# Mutating a nanobody against a YueH family protein

The target is a YueH family protein from Robertmurraya, or possibly one domain of it.

Target: MIFQLPIHSSEKVTDVYMNKLTSNGFIIAIPDIHWSIFLPENGTKDSHYQHILQSLMFQLFEGNAESLAKDIITLLEGQFFRR

Starting nanobody: QVQLVESGGGLVQAGGSLRLSCAASGITSSRSSMGWYRQAPGKERELVAGIPRRGDETYYADSVKGRFTISRDNAKNTVYLQMNSLKPEDTAVYYCAARVRRGGLRYYWGQGTQVTVSS

Backbone model:
Amino acid sequence: MIFQLPIHSSEKVTDVYMNKLTSNGFIIAIPDIHWSIFLPENGTKDSHYQHILQSLMFQLFEGNAESLAKDIITLLEGQFFRR
Amino acid sequence: QVQLVESGGGLVQAGGSLRLSCAASGITSSRSSMGWYRQAPGKERELVAGIPRRGDETYYADSVKGRFTISRDNAKNTVYLQMNSLKPEDTAVYYCAARVRRGGLRYYWGQGTQVTVSS
């Protein structure tokens, strides 16, 4: 599944790829920033958020890492966790 | 063409302070996301502090929050790491890095500077 999220400002968006894997987890990829992550299905909203945030910080992400991490979590919950 | 040159490392007693400098050439530091990483023997490299291309949103590892401060001097094309209240566990080689968009994403690394904190 492909979504679009802002990463530099409200004027620029990027493609976000997101799928559930057979290994009971989620793959999220953003090719424009050379970034991807695997999140275990049994993780919490907060644990997923912290993993995303720390991963973005580690690569010296050029935008607002907290905002992007929150947006990714919103997409993940909307697609796979209805609750 | 691109060079990052670290300086300011050395031996210091616990509780002391050091200021690391990273002089950039071949890129403009204010147009780059820049950061300090460290690697202790037998450990993976970790991000210590980062300053995004857009300036004011700095990042710190939990282990250094409140003790370390990253800053940028655009006039000198230089990034600094002020390290206060140093602990023996801060002992590592510290590397400056730059993340730059130049046709695509590219990373540049300095040679590293040794920081040794003795008790």
């Amino acid at each position: 599944m492909i979504f679009q999220l802002p990463i530099h400002s409200s004027e620029k968006v990027t493609d976000v790829y997101m799928n559930k894997l057979t290994s009971n987890g989620f793959i999220i990829a953003i090719p424009d920033i050379h970034w991807s992550i695997f999140l275990p299905e049994n993780g919490t909203k907060d644990s997923h958020y912290q993993h995303i945030l720390q991963s973005l910080m580690f690569q010296l992400f050029e935008g607002n890492a907290e905002s992007l991490a929150k947006d990714i979590i919103t997409l993940l919950e909307g697609q796979f966790f209805r609750r | 063409q691109v060079q990052l040159v670290e300086s300011g490392g050395g031996l210091v007693q616990a509780g002391g302070s050091l200021r690391l400098s990273c002089a950039a050439s071949g890129i403009t530091s204010s147009r780059s996301s820049m950061g300090w990483y460290r690697q202790a023997p037998g450990k993976e490299r970790e991000l210590v502090a980062g300053i995004p291309r857009r300036g004011d949103e700095t990042y710190y590892a939990d282990s250094v929050k409140g003790r370390f401060t990253i800053s940028r001097d655009n006039a000198k094309n230089t990034v600094y790491l002020q390290m206060n209240s140093l602990k023996p566990e801060d002992t590592a080689v510290y590397y400056c890095a730059a993340r730059v968009r130049r046709g695509g994403l590219r990373y540049y690394w300095g040679q590293g500077t040794q920081v040794t904190v003795s008790s």

The target's site spans M57 to A65, part helix and part loop, with strand residue H34 and loop residues H8 and S9. Numbering is sequential along each chain. All structures and binding effects here come from computation, not measurement. Each step mutates the incumbent, the best nanobody so far, and is judged against it.

## Step 1: G to M at position 35

Q: What does a long side chain do at this CDR1 position?

A: It is predicted to be very harmful. G35 grazes target L60, while the mutant has no reliable pose. Methionine may crowd that leucine.

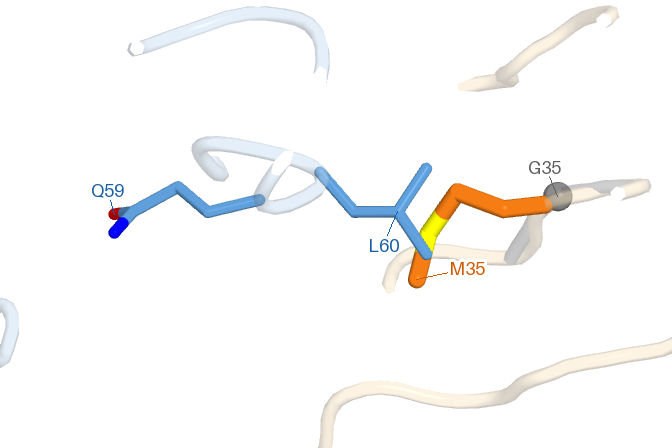
Binder G35 (gray) and its replacement M35 (orange), overlaid on the earlier pose, near target Q59 and L60 (blue). Only one of the repeated predictions is pictured each time, with dashes for its possible hydrogen bonds; the text follows the consensus of the predictions, so the two can differ.

## Step 2: G to S at position 35

Q: How does a small side chain compare?

A: Serine is also predicted to be very harmful, leaving no convincing pose. The position may need glycine's tiny size or backbone freedom.

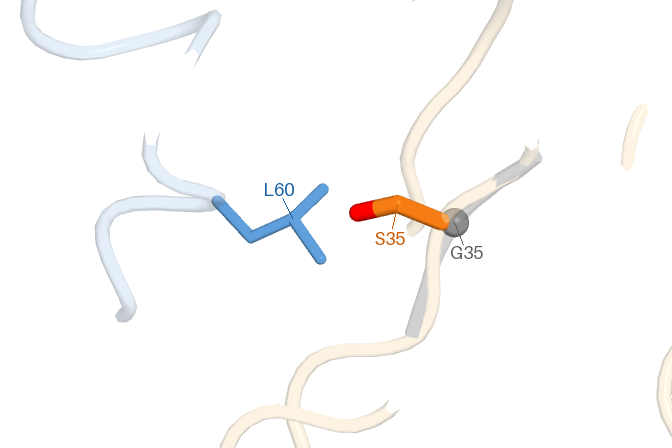
Binder S35 replacing G35, overlaid on the earlier pose, near target L60.

## Step 3: A to R at position 97, L to D at position 105

Q: What follows from adding these charges to CDR3?

A: The pair is predicted to be very harmful, and docking becomes uncertain. A97 skims target L60, and L105 rests on target I33 and H34. Either charge could disturb these largely nonpolar contacts.

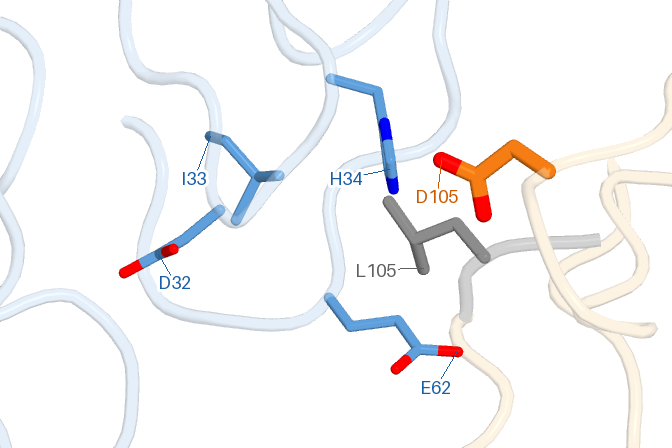
Binder D105 replacing L105, near target D32, I33 and H34.

## Step 4: R to Y at position 54, A to L at position 97, L to R at position 105

Q: How do these CDR2 and CDR3 mutations fare?

A: Together they are predicted to be very harmful. No dependable pose remains. R54's hydrogen bond to the target's H8 backbone is at stake, along with both CDR3 contacts, so blame cannot be assigned.

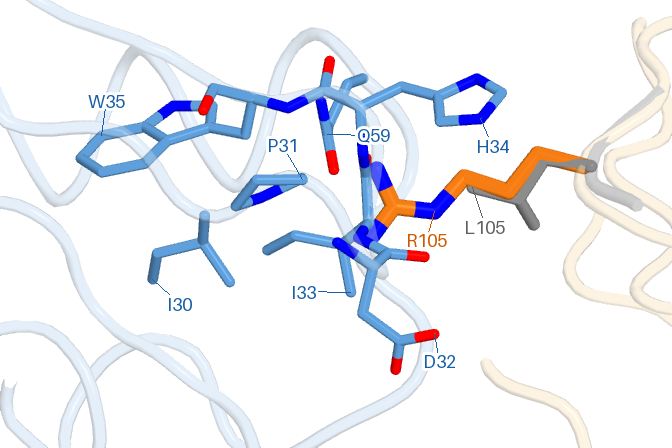
Binder R105 replacing L105, overlaid on the earlier pose, near target D32, I33 and H34.

## Step 5: S to K at position 33, G to Y at position 50, Y to M at position 59

Q: What comes of this CDR1 and CDR2 combination?

A: It is predicted to be severely harmful, with no settled pose. S33 bonds to the target's L60 backbone, G50 brushes that leucine, and Y59 lies against target M57. Extra bulk near L60 is one plausible cause.

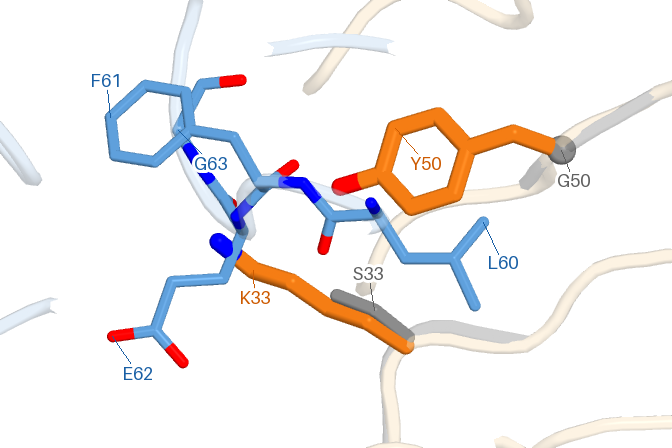
Binder K33 and Y50 replacing S33 and G50, overlaid on the earlier pose, near target L60 and E62.

## Step 6: S to V at position 29, R to W at position 54

Q: What do these more hydrophobic CDR1 and CDR2 residues do?

A: The pair is predicted to be helpful and becomes the incumbent. Position 29 makes no lasting contact either way. Where R54 bonded to target H8, W54 lies against target E62 and forms a backbone-to-backbone hydrogen bond with it. Binder R99 gains a salt bridge to E62, and R99 and Y107 pack against target Q59. These contacts may explain the gain, though neither mutation is isolated.

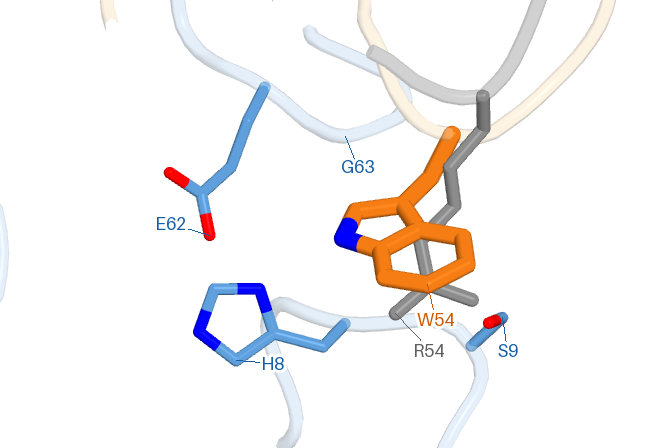
Binder W54 replacing R54, near target H8 and E62.

## Step 7: S to N at position 33, G to R at position 50, P to H at position 52

Q: How do larger polar residues suit CDR1 and CDR2?

A: This set is predicted to be very harmful, and the pose becomes unreliable. S33 and G50 adjoin target L60, while P52 meets target E62, so crowding is possible.

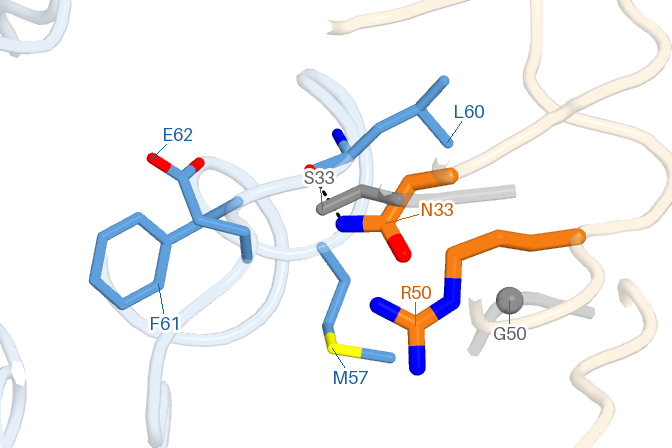
Binder N33 and R50 replacing S33 and G50, near target L60 and E62.

## Step 8: R to S at position 99, R to V at position 101

Q: What happens without these CDR3 arginines?

A: Their removal is predicted to be very harmful, leaving no credible pose. Both form salt bridges with target E62. R101 also pairs with target D32, and R99 bonds to the target backbone at I33, Q59 and L60. Short, neutral side chains cannot supply that reach or charge.

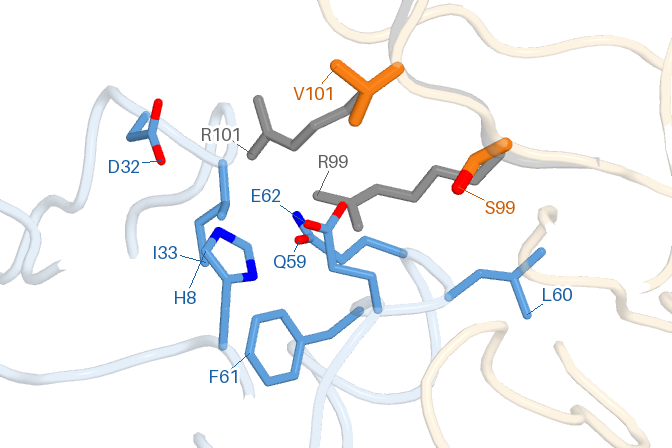
Binder S99 and V101 replacing the arginines, overlaid on the earlier pose, near target D32, Q59 and E62.

## Step 9: Y to A at position 59, L to M at position 105

Q: What is the effect of this CDR2 and CDR3 pair?

A: It is predicted to be strongly harmful, with docking unresolved. Y59 covers target M57 and A65 and bonds to the latter's backbone, which alanine cannot reproduce. Replacing L105 beside target I33 and H34 may also contribute.

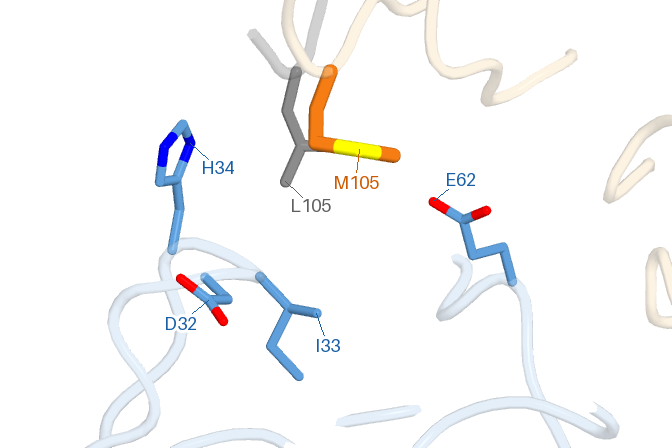
Binder M105 replacing L105, near target I33 and H34.

## Step 10: P to V at position 52

Q: How does valine compare with this CDR2 proline?

A: Valine is predicted to be harmful. P52 packs against target E62, whereas V52 only grazes target L60 and F61. Binder W54 loses its packing on E62, and R101 its salt bridge to target D32. Proline may hold this version of the loop in shape.

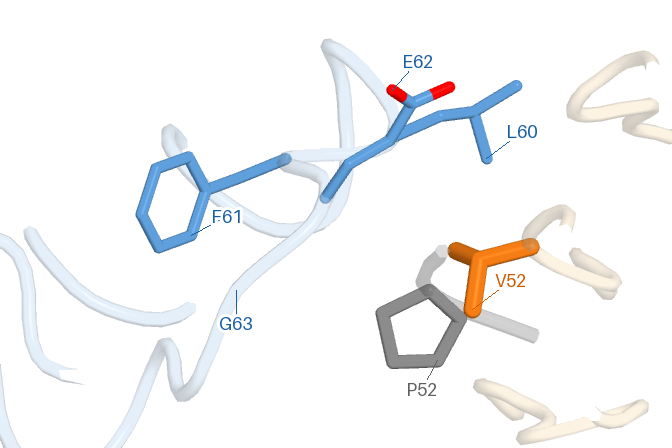
Binder V52 replacing P52, near target L60, F61 and E62.

## Step 11: S to R at position 33

Q: What does arginine do at this CDR1 position?

A: It is predicted to be very harmful, yielding no trustworthy pose. Although acidic target E62 is nearby, serine's close fit against target L60 probably leaves too little room.

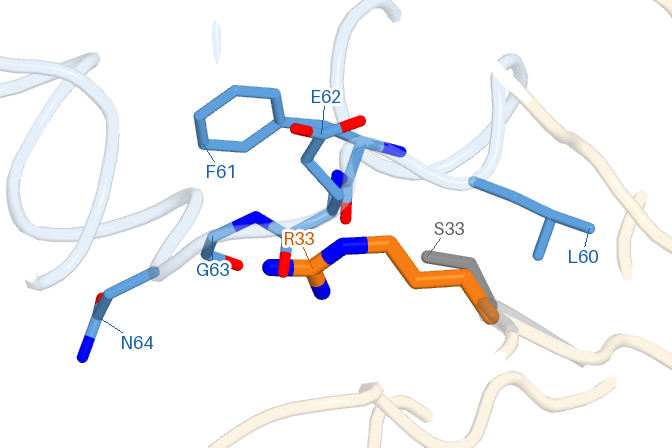
Binder R33 replacing S33, overlaid on the earlier pose, near target L60 and E62.

## Step 12: W to Y at position 54

Q: How does a smaller aromatic fare in CDR2?

A: Tyrosine is predicted to be helpful and is carried forward. It keeps tryptophan's packing and backbone bond with target E62 and adds packing on target H8. That may outweigh binder R99's lost bond to the target's I33 backbone.

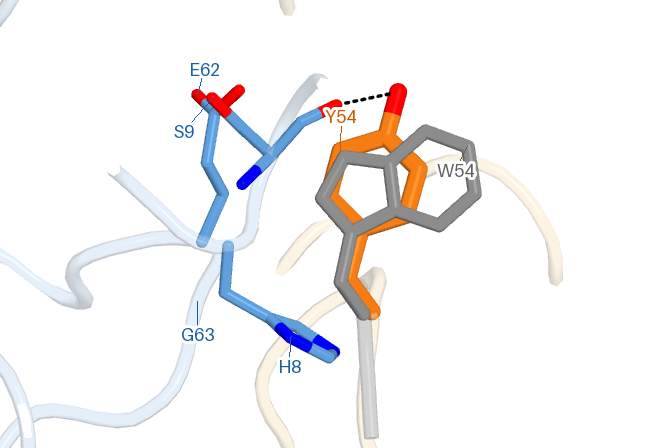
Binder Y54 replacing W54, near target H8 and E62.

## Step 13: S to N at position 33, R to F at position 53, R to A at position 99

Q: What comes of mutating all three CDRs?

A: The combination is predicted to be very harmful, and no clear pose emerges. R53 only brushes target E62, but S33 bonds to target L60, and R99 engages target Q59, L60 and E62. Losing R99 is a likely but unisolated cause.

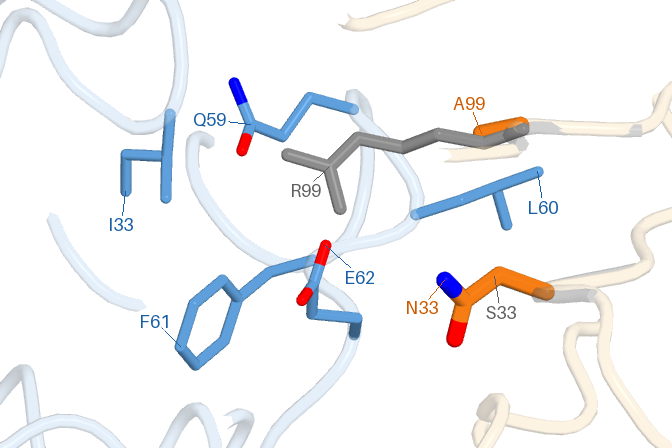
Binder A99 and N33 replacing R99 and S33, overlaid on the earlier pose, near target Q59, L60 and E62.

## Step 14: P to L at position 52, L to I at position 105

Q: How do these aliphatic swaps in CDR2 and CDR3 fare?

A: They are predicted to be very harmful. I105 keeps leucine's contacts with target I33 and H34. L52, however, gives up proline's packing on target E62, and binder Y54 loses its hold on target H8 and E62, suggesting trouble in CDR2.

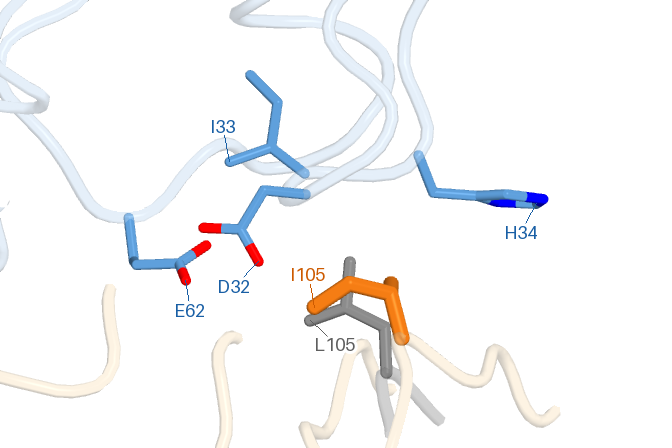
Binder I105 replacing L105, near target I33 and H34.

## Step 15: P to L at position 52

Q: What does this mutation do alone?

A: It is still predicted to be very harmful. L52 packs against target M57 and L60 instead of E62, and binder Y54 again loses its E62 contacts. The aromatic's placement seems to depend on proline.

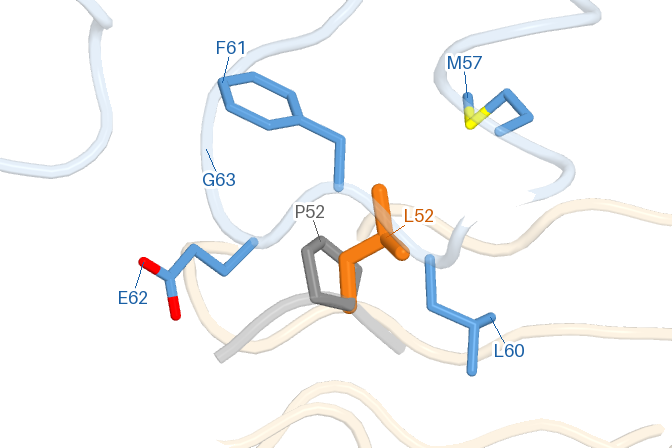
Binder L52 replacing P52, near target M57, L60 and E62.

## Step 16: P to F at position 52, Y to D at position 54, R to Y at position 101

Q: What follows from this CDR2 and CDR3 combination?

A: It is predicted to be severely harmful. F52 meets target L60, D54 loses tyrosine's contacts, and Y101 gives up arginine's salt bridge to target E62. Binder S33 and R53 gain bonds to E62, apparently without compensating. Shifting the charge toward negative probably suits this acidic patch poorly.

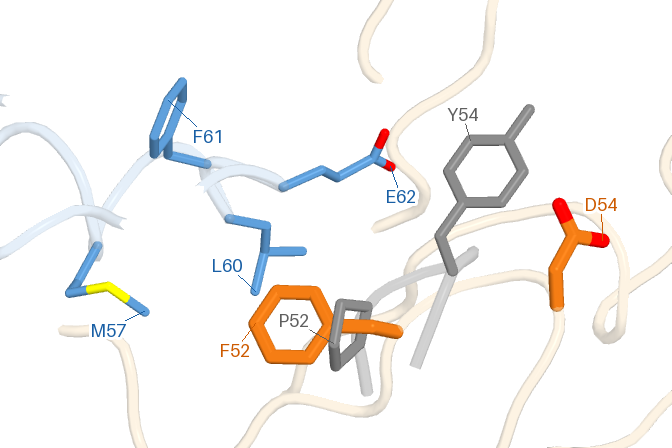
Binder F52 and D54 replacing P52 and Y54, with the old binder overlaid on the new pose, near target L60 and E62.

## Step 17: P to L at position 52, Y to R at position 54, R to K at position 99

Q: How does leucine fare alongside these CDR2 and CDR3 mutations?

A: The trio is predicted to be helpful and becomes the incumbent. L52 packs against target L60 instead of E62, while R54 only skims target H8, S9 and E62. K99 keeps arginine's bonds to the target's Q59 and L60 backbone, but packs against E62 without the salt bridge. Binder R53 now bridges to E62, and S33 moves its hydrogen bond there from L60.

Since L52 alone is predicted to be harmful, its partners evidently change its effect, though their shares are unknown. Proline may matter less once position 54 is no longer aromatic and positive charge surrounds E62.

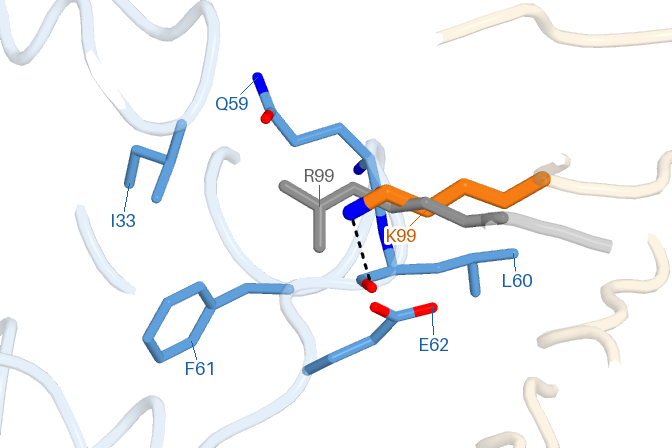
Binder K99 replacing R99, near target Q59, L60 and E62.

## Step 18: G to D at position 35, G to F at position 50, Y to F at position 59

Q: What do these CDR1 and CDR2 replacements do?

A: They are predicted to be very harmful, leaving the pose undetermined. Both glycines border target L60, where side chains may clash. Phenylalanine also lacks the hydroxyl that lets Y59 bond to the target backbone at F61 and G63.

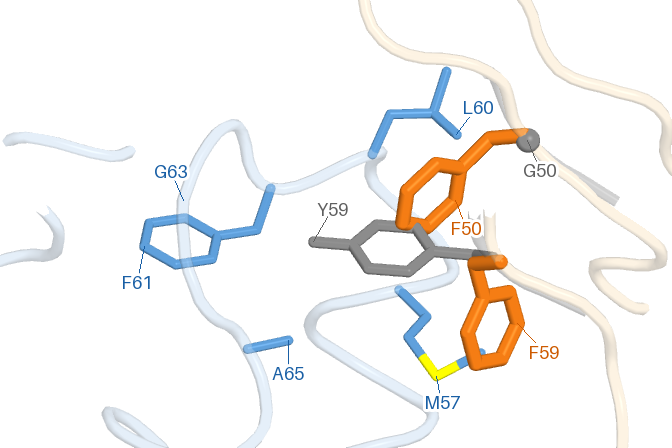
Binder F59 and F50 replacing Y59 and G50, overlaid on the earlier pose, near target L60, F61 and G63.

## Step 19: G to E at position 35, L to I at position 105

Q: How does this CDR1 and CDR3 pair fare?

A: It is predicted to be very harmful, with no reliable pose. L105 rests on target H34, a contact isoleucine preserved in step 14. Glutamate beside target L60 is the likelier cause, given the earlier results at position 35.

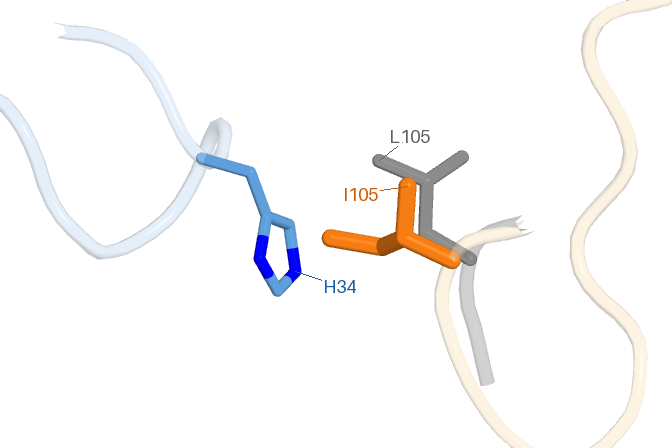
Binder I105 replacing L105, overlaid on the earlier pose, near target H34.

## The final design

The best design overall comes from step 17: QVQLVESGGGLVQAGGSLRLSCAASGITVSRSSMGWYRQAPGKERELVAGILRRGDETYYADSVKGRFTISRDNAKNTVYLQMNSLKPEDTAVYYCAAKVRRGGLRYYWGQGTQVTVSS

It carries S to V at position 29, P to L at position 52 and R to K at position 99, with position 54 back to arginine. It is predicted to bind far better than the start, with moderate confidence in the interface.

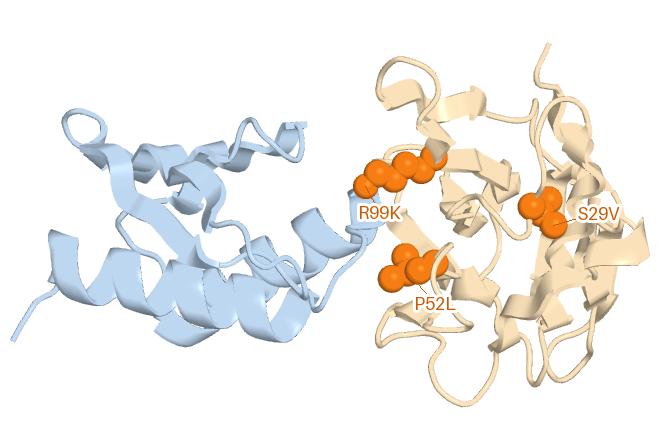
The final complex, target pale blue and binder pale orange, with side chains that differ from the start as orange spheres.

## What this target wants

The predictions favor a close fit around target L60, with glycine at binder positions 35 and 50 and serine at 33. Framework Y37 and L47 meet target F58, and Y59 supplies both a ring for packing and a hydroxyl for backbone bonds. L105 covers target H34, and Y107 engages target Q59.

Around target E62, they favor positive charge: R53 and R101 form salt bridges, while a long basic residue at 99 bonds to the nearby target backbone. Positions 52 and 54 are best chosen together, either proline with an aromatic, preferably tyrosine, or, better still, leucine with arginine alongside K99.

The predictions disfavor any side chain tried at 35, bulk at 33 or 50, stripping charge from 99 and 101, and replacing P52 alone while 54 is aromatic. The cautions about 50, 99 and 101 rest only on combined mutations.